Biochemist: The target is Replication factor A protein 3 from Agaricomycetidae, or possibly one domain of it: MVEISSPRVNSARLAAFVGRTVRVPCKVLKFQGSSAIVEACDGGNIEVRLSPSNELTATYVEIIGQVLGDATIKFLGAVSLDSDKELDMKLVNDVVELTFDPRFKKMFPQ

The starting design is a 78-residue minibinder: QDKIEEFLSSDFYEFLVENEEDFKESLKIYISEEEADSKLKGLKDIAKKIKPPKMFSKLKKKGNKSIIKVIAYLLFFQ

The two are predicted to dock like this:
Amino acid sequence: MVEISSPRVNSARLAAFVGRTVRVPCKVLKFQGSSAIVEACDGGNIEVRLSPSNELTATYVEIIGQVLGDATIKFLGAVSLDSDKELDMKLVNDVVELTFDPRFKKMFPQ
Amino acid sequence: QDKIEEFLSSDFYEFLVENEEDFKESLKIYISEEEADSKLKGLKDIAKKIKPPKMFSKLKKKGNKSIIKVIAYLLFFQ
């Protein structure tokens, strides 16, 4: 199967994509050593392994990364999801889950 | 027959309709208005026909512009 884009996942789905590049909408919680701890839109924590040159300055981000384990990803990039207001992460999670619903998969480009 | 009519609309469909202009404005950051109209129509058509999924129950009808911008990005750009 030809993959056109990276799938969006929450923490619960991460283990199914070990070795794959995914997109994770999340909230940055804190930094621990060379890692960031983020809260995915379903509430689960994920360790994002950074390199020294990587920075996460926005609170709400979409992390692009390679899945290393069921709660760990290797940072490849980020898209800021910042807004003036706190994001409704339950709604964001509903969107993520929608993209895995077979009734909606054909509707999304790419 | 009345019960069937109650199942023809979903909270997600109503959310898309109520916020359609904000969705269009968010999409036009990335694509043409014609392309944005086409993508929204396709999503609305499917959402109108599908029995409401539990994942979107209790949505507020009107979303704020910040969440609409994020949702538009997540729905249409991968």

How does it sit?

Structural biologist: Every structure and change in binding here is computed, not measured. In binder helix 3, I67, V70, I71, L74 and L75 cover target L81, L87, L91, V92, V95 and F108, while binder Y73 hydrogen-bonds to target R8, R23 and E62. In helix 2, binder L43, I46 and I50 meet the patch formed by target R103, F104 and M107. The binder's loop residues M55, F56 and L59 lie along the target helix from L91 to L98, with binder F12 joining from helix 1.

Biochemist: Does M55H+V70M+L74V gain or lose affinity against that parent?

Structural biologist: It loses a great deal of predicted affinity. Binder M55 lies against target D94, E97 and L98, V70 against target L81 and L87, and L74 against target R8 and V92. The variant has no reliable placement, so I cannot say which change hurts.

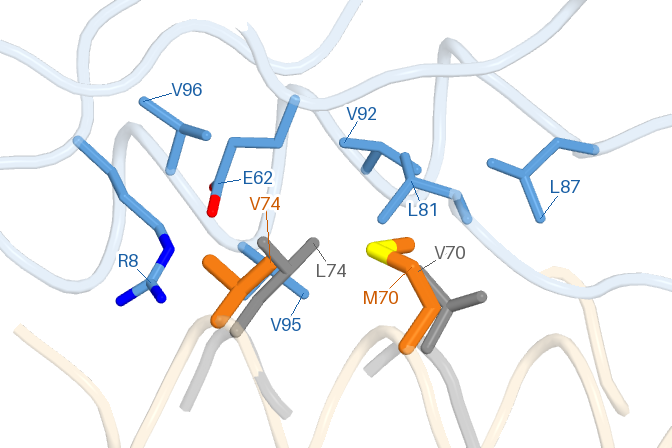
L74V and V70M near target R8, L81, L87 and V92, with old side chains gray, new ones orange and target residues blue. Dashes in these pictures mark polar contacts in a single prediction; a bond that most other predictions lack is treated as absent in the text.

Biochemist: Does F76D strengthen binding?

Structural biologist: No, predicted binding gets much weaker. Binder F76, in helix 3, has no consistent target contact in the parent, and the variant's position is uncertain, so contacts don't explain this. Aspartate is a poor helix former and might unsettle the binder itself.

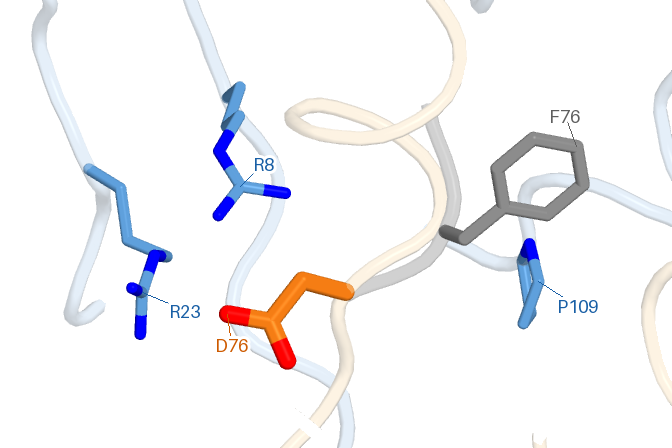
F76D with target R8, R23 and P109.

Biochemist: Should I prioritize I67Q when choosing binders to make?

Structural biologist: Yes, predicted binding rises, and this becomes the parent. Like isoleucine, glutamine touches target L91, but it also rests against target D88 and hydrogen-bonds to its backbone. Binder S66 gains a hydrogen bond to target D84. A polar tip seems to suit this border between hydrophobic helix and acidic loop.

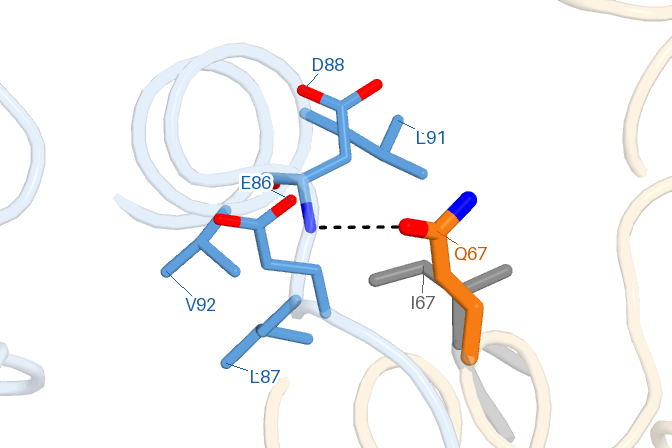
I67Q with target L87, D88 and L91.

Biochemist: Does I71E bind more tightly than the new parent?

Structural biologist: No, far less tightly in the prediction. Binder I71 nestles among target L91, V92 and V95, and the variant finds no convincing fit. Burying a carboxylate among those hydrocarbons probably strips its water without supplying a partner.

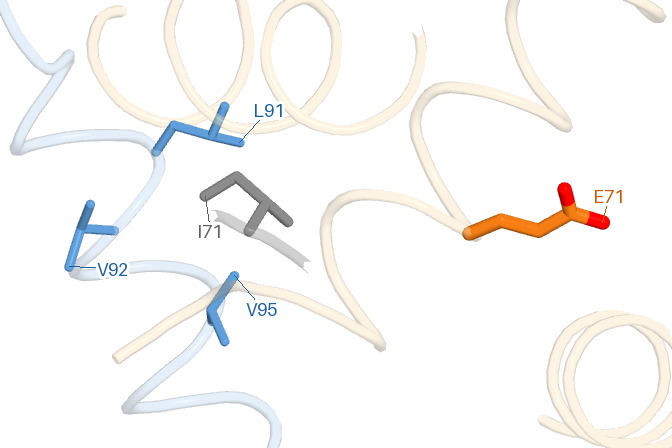
I71E laid onto the earlier design's pose, with target L91, V92 and V95.

Biochemist: What happens to affinity with F15R+K51Q+L74G+L75M?

Structural biologist: Computed affinity drops sharply. In the parent, F15 grazes target L91, the K51 backbone bonds to target R103, and L74 and L75 cover target V92 and V95. The variant cannot be placed reliably. Glycine removes packing and can loosen a helix, but it is only one suspect.

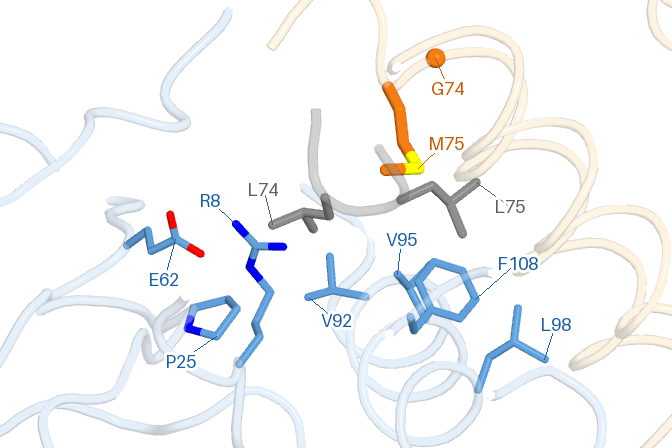
L74G and L75M laid onto the earlier design's pose, with target R8, V92 and V95.

Biochemist: Does K51L alone strengthen binding?

Structural biologist: No, modelled binding weakens. This binder loop position loses its backbone hydrogen bond to target R103, and binder F56 and L59 leave target L91. Leucine has the same backbone groups as lysine, so I suspect the loop shifts.

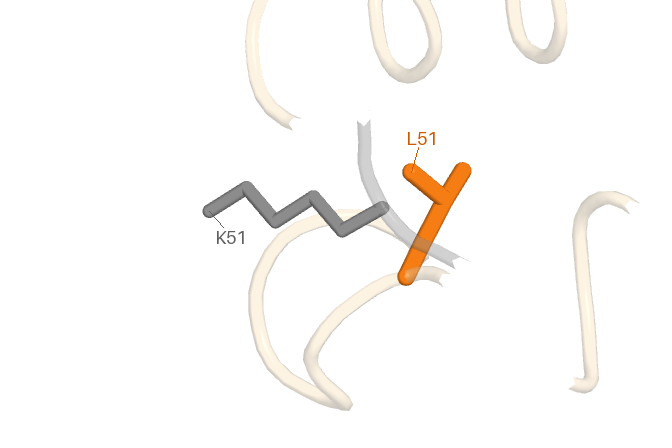
K51L, with the old binder laid onto the new pose and no target residue close enough to draw.

Biochemist: Is L43Y+F77Y worth prioritizing?

Structural biologist: No, predicted binding falls steeply. Binder L43 touches target F104 and M107, whereas tyrosine keeps only M107. Binder position 77 retains its backbone hydrogen bond to target R8. That suggests the larger, more polar ring fits poorly at 43, though neither mutation is tested alone.

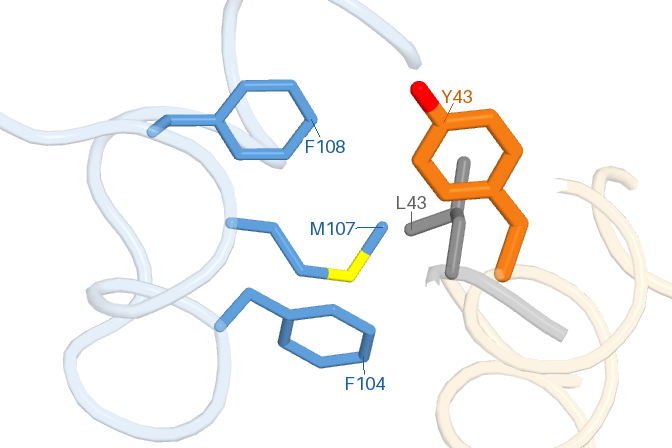
L43Y with target F104, M107 and F108.

Biochemist: Does F12K+Q67H bind more tightly than the parent?

Structural biologist: No, it is expected to bind much less tightly. Binder F12 lies against target L98 and F104, an awkward setting for a charge, and histidine may not reproduce the bond from binder Q67 to target D88. With no dependable pose, both explanations remain guesses.

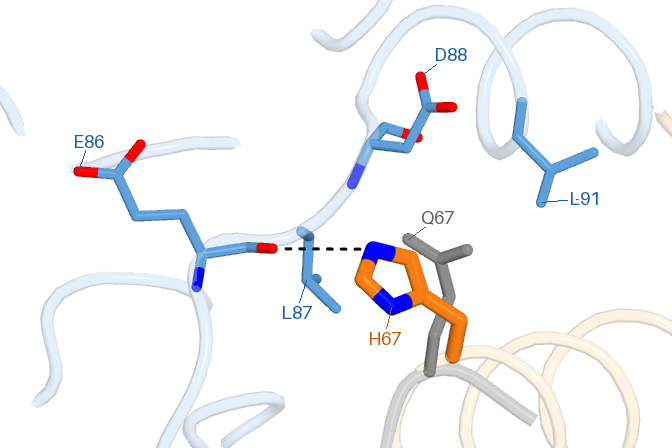
Q67H with target L87, D88 and L91.

Biochemist: Does L74M+Q78M gain or lose affinity?

Structural biologist: It loses predicted affinity. Binder M74 keeps leucine's contacts with target R8 and V92, backbone hydrogen bond included, and adds target P25. The binder's terminal residue moves from target S5 to F108. These contacts don't explain the loss, and touching more residues is evidently no guarantee.

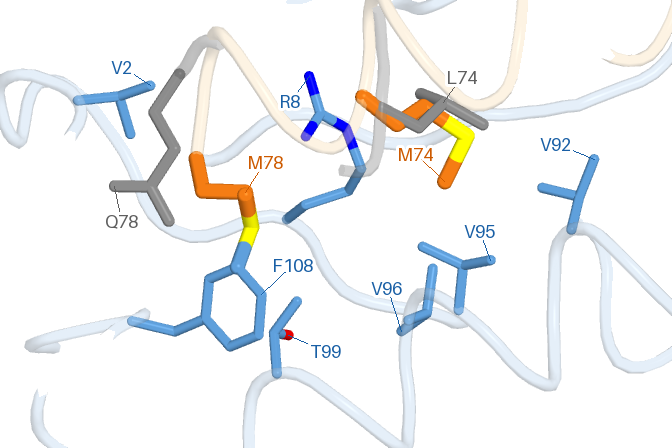
L74M and Q78M with target R8, V92 and F108.

Biochemist: Does P53Y+Q67Y+L74W+Q78V strengthen binding?

Structural biologist: No, computed binding is far weaker. In the parent, P53 skims target D101 and R103, Q67 bonds to target D88, L74 fits against target R8 and V92, and Q78 meets target S5. Bulky rings may crowd helix 3 off the surface, but the variant's placement is too uncertain to tell.

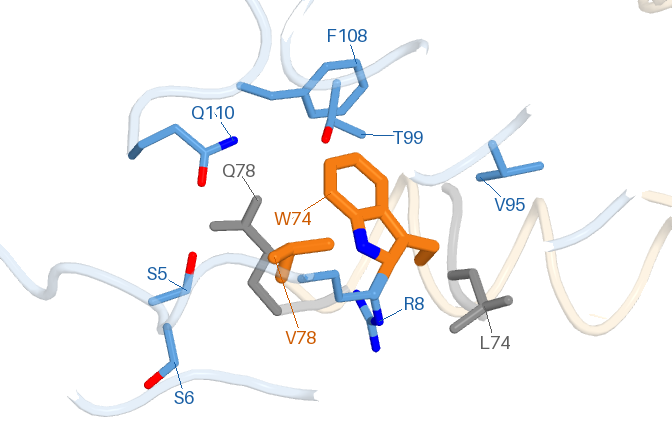
L74W and Q78V with target S5, R8, V95 and F108.

Biochemist: Should I prioritize L43Q+L74V?

Structural biologist: No, predicted binding falls a long way, and no trustworthy pose emerges. Glutamine brings polarity to where binder L43 meets target F104 and M107. Valine has less reach toward target V92 and favors helices less than leucine does. Either could contribute.

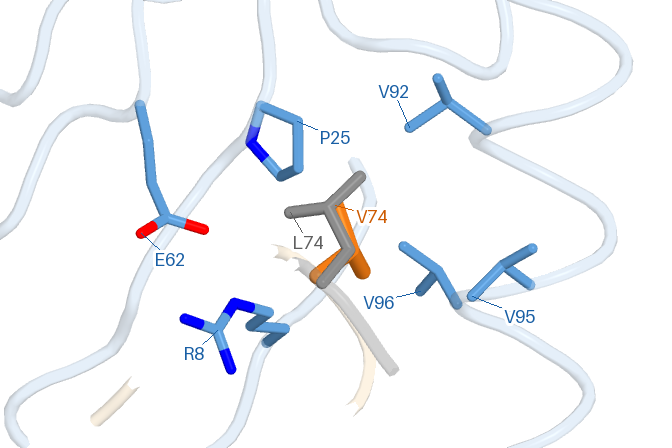
L74V with target R8, P25 and V92.

Biochemist: Does M55Y+L74I hold the target more tightly?

Structural biologist: No, less tightly by prediction. Binder Y55 gives up methionine's contacts with target D94, E97 and L98. Binder I74 keeps its backbone bond to target R8 but trades target V92 for P25. Lost packing at either site could be responsible.

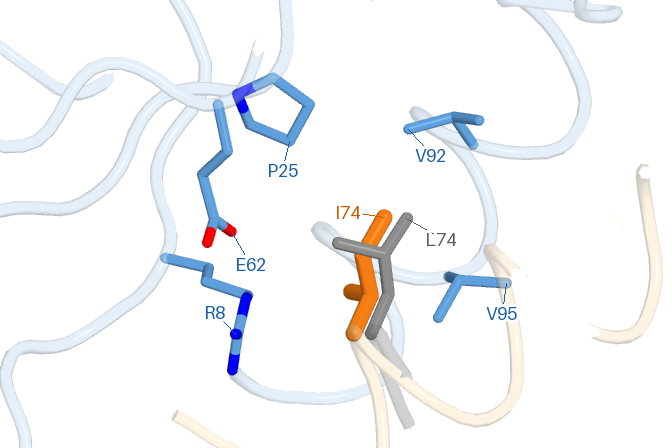
L74I with target R8, P25 and V92.

Biochemist: Which way does affinity move with F15I+L74N+L75K?

Structural biologist: Predicted affinity goes sharply down. Binder F15 only brushes target L91, but binder L74 and L75 cover target V92 and V95. An amide and a charge probably suit those valines poorly, although the variant has no settled pose to inspect.

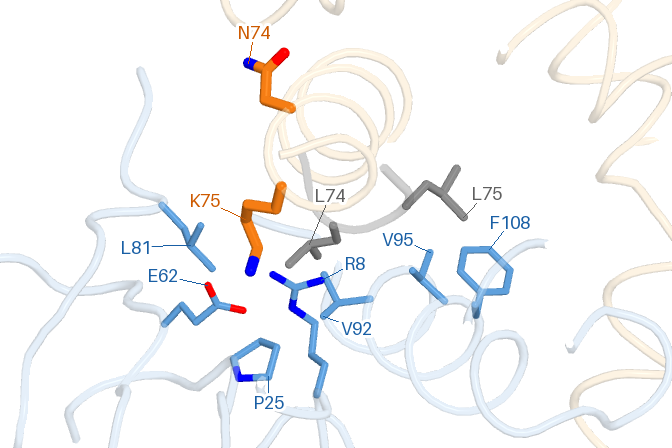
L75K and L74N laid onto the earlier design's pose, with target R8, V92 and V95.

Biochemist: Does G42A+K58R+F77I strengthen binding?

Structural biologist: Yes, modelled binding strengthens, and all three mutations enter the parent. Binder A42 rests on target M107, which glycine hardly reaches, and alanine may also steady helix 2. Binder R58 makes a faint new contact with target K90, while I77 preserves the backbone bond to target R8. The credit cannot be divided.

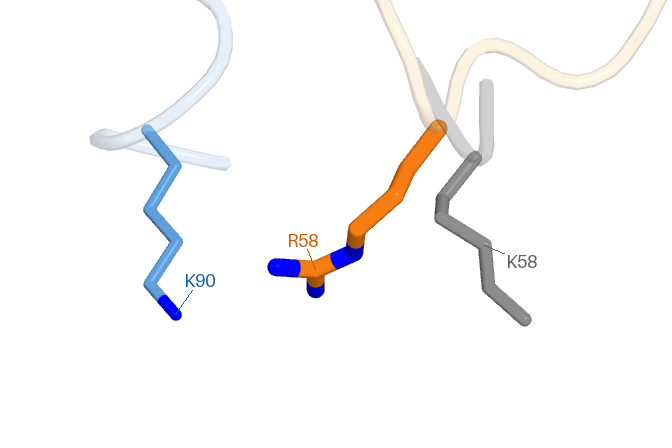
K58R with target K90.

Biochemist: Would you prioritize P52A+I71M?

Structural biologist: Yes, predicted binding rises, making this the parent. Binder A52 drops proline's glancing contact with target R103. Binder M71 keeps target V95 but loses L91 and V92 in this model. Elsewhere, binder L74 gains target P25 and binder F56 leaves target L91. The contacts offer no clear reason for the gain, though methionine, unlike glutamate, keeps position 71 hydrophobic.

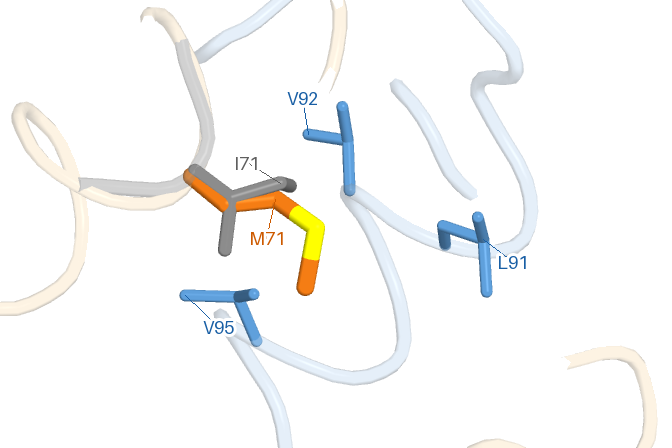
I71M with target L91, V92 and V95.

Biochemist: Does P53M+L59I+L74D bind more tightly than that parent?

Structural biologist: No, the prediction is far weaker binding, with no reliable fit. Binder P53 grazes target R103, L59 touches target L91, and L74 lies against target R8, P25 and V92. Despite the nearby arginine, that site may be too hydrophobic for aspartate, though the loop mutations could also matter.

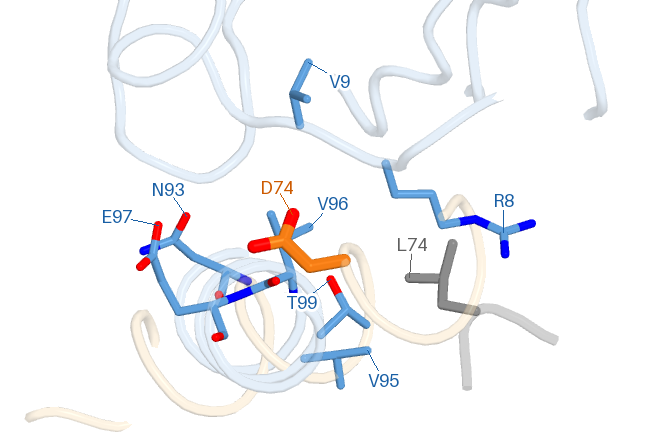
L74D laid onto the earlier design's pose, with target R8, V95 and V96.

Biochemist: Does F56V+R58A gain or lose affinity?

Structural biologist: It loses computed affinity. In the current parent, F56 covers target D94, V95 and L98, with a backbone bond to D94, and R58 forms a salt bridge with target D88. Neither smaller replacement holds a contact. Binder M55 also leaves target E97 and L98, and A42 leaves target M107. Binder M71 gains target L91, apparently too little to compensate.

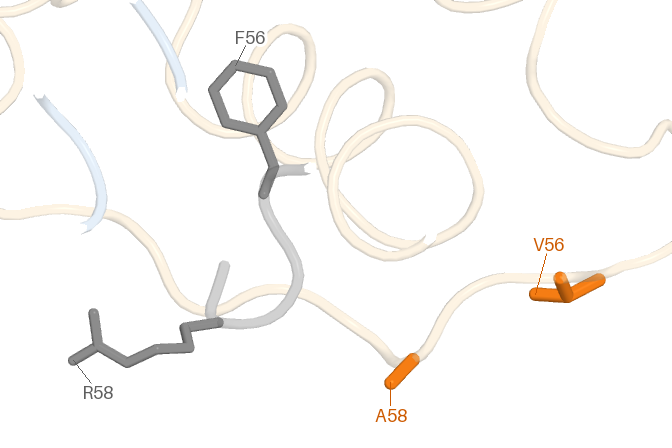
F56V and R58A, with the old binder laid onto the new pose and no target residue close enough to draw.

Biochemist: Does E20Y+M55K+F56Y+Q78N strengthen binding?

Structural biologist: Yes, predicted binding strengthens, and this becomes the parent. Binder positions 55 and 56 release the target helix, while binder I4, in helix 1, takes up target D94, E97 and L98. Binder position 20 has no lasting contact before or after, and N78 exchanges a backbone bond to target R23 for light touches on target S6, R8 and R23. Helix 1 may be replacing the loop, but no single mutation can claim the gain.

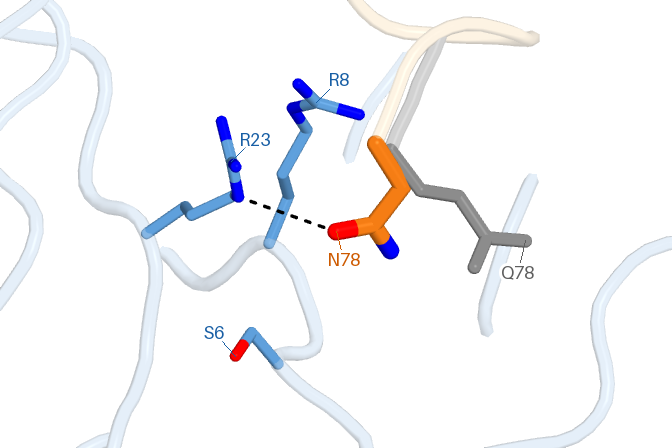
Q78N with target S6, R8 and R23.

Biochemist: Should I prioritize E5K+F7Y?

Structural biologist: No, expected binding falls heavily. Binder E5, although near target D101, forms a salt bridge with target R103. Lysine loses that bridge and sits near the like charge of target R13. Binder Y7 loses phenylalanine's contact with target D94, and I4 leaves target D94, E97 and L98. Together the mutations seem to dislodge helix 1.

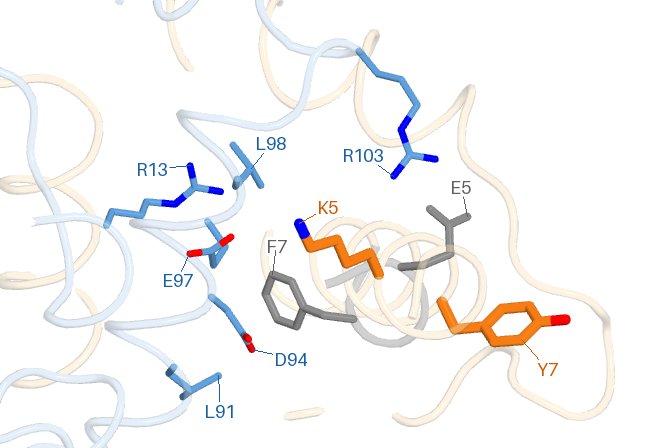
E5K and F7Y with target R13, D94, L98 and R103.

Biochemist: Which design is best overall?

Structural biologist: The standing parent, which is predicted to bind far better than the start and has a confidently modelled interface. It carries E20Y+G42A+P52A+M55K+F56Y+K58R+I67Q+I71M+F77I+Q78N.

Its sequence is: QDKIEEFLSSDFYEFLVENYEDFKESLKIYISEEEADSKLKALKDIAKKIKAPKKYSRLKKKGNKSQIKVMAYLLFIN

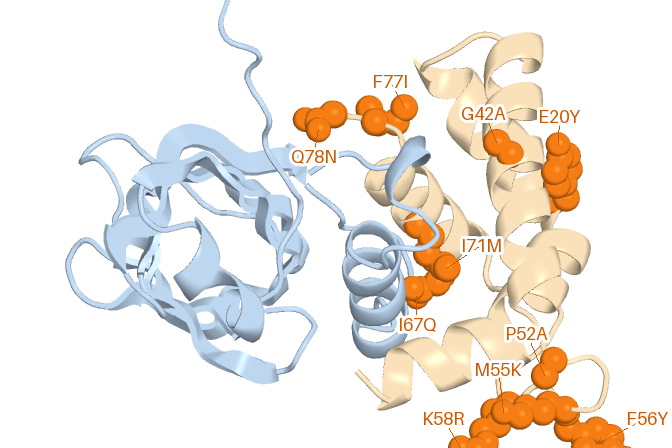
The whole final complex, with the target pale blue, the binder pale orange and side chains that differ from the start as orange spheres.

Biochemist: So what does this target want from a binder?

Structural biologist: The predictions favor a hydrophobic face on binder helix 3: V70 on target L81 and L87, M71 on target L91 and V95, L74 on target R8, P25 and V92, and L75 and F76 around target F108. At its edges they favor hydrogen bonds, from binder Q67 to the target D88 backbone, from Y73 to target R23 and E62, and from the backbones of binder 74 and 77 to target R8. Only glutamine at 67 is isolated as an improvement.

On binder helix 2, they favor nonpolar A42, L43, I46 and I50 around target F104 and M107. The target stretch from D94 to L98 seems to want hydrophobic cover, supplied in the best design by binder I4, F7, L8 and F12, with acidic E5 paired to target R103.

They argue against acidic residues at binder 71 and 76, and against leucine at 51. More tentatively, because those mutations come in combinations, they discourage charge at binder 12 or 75, polar replacements at 43, rings at 67 and charge reversal at 5. Every design replacing binder L74 loses predicted affinity, though always alongside other mutations, so leucine is the safest choice there.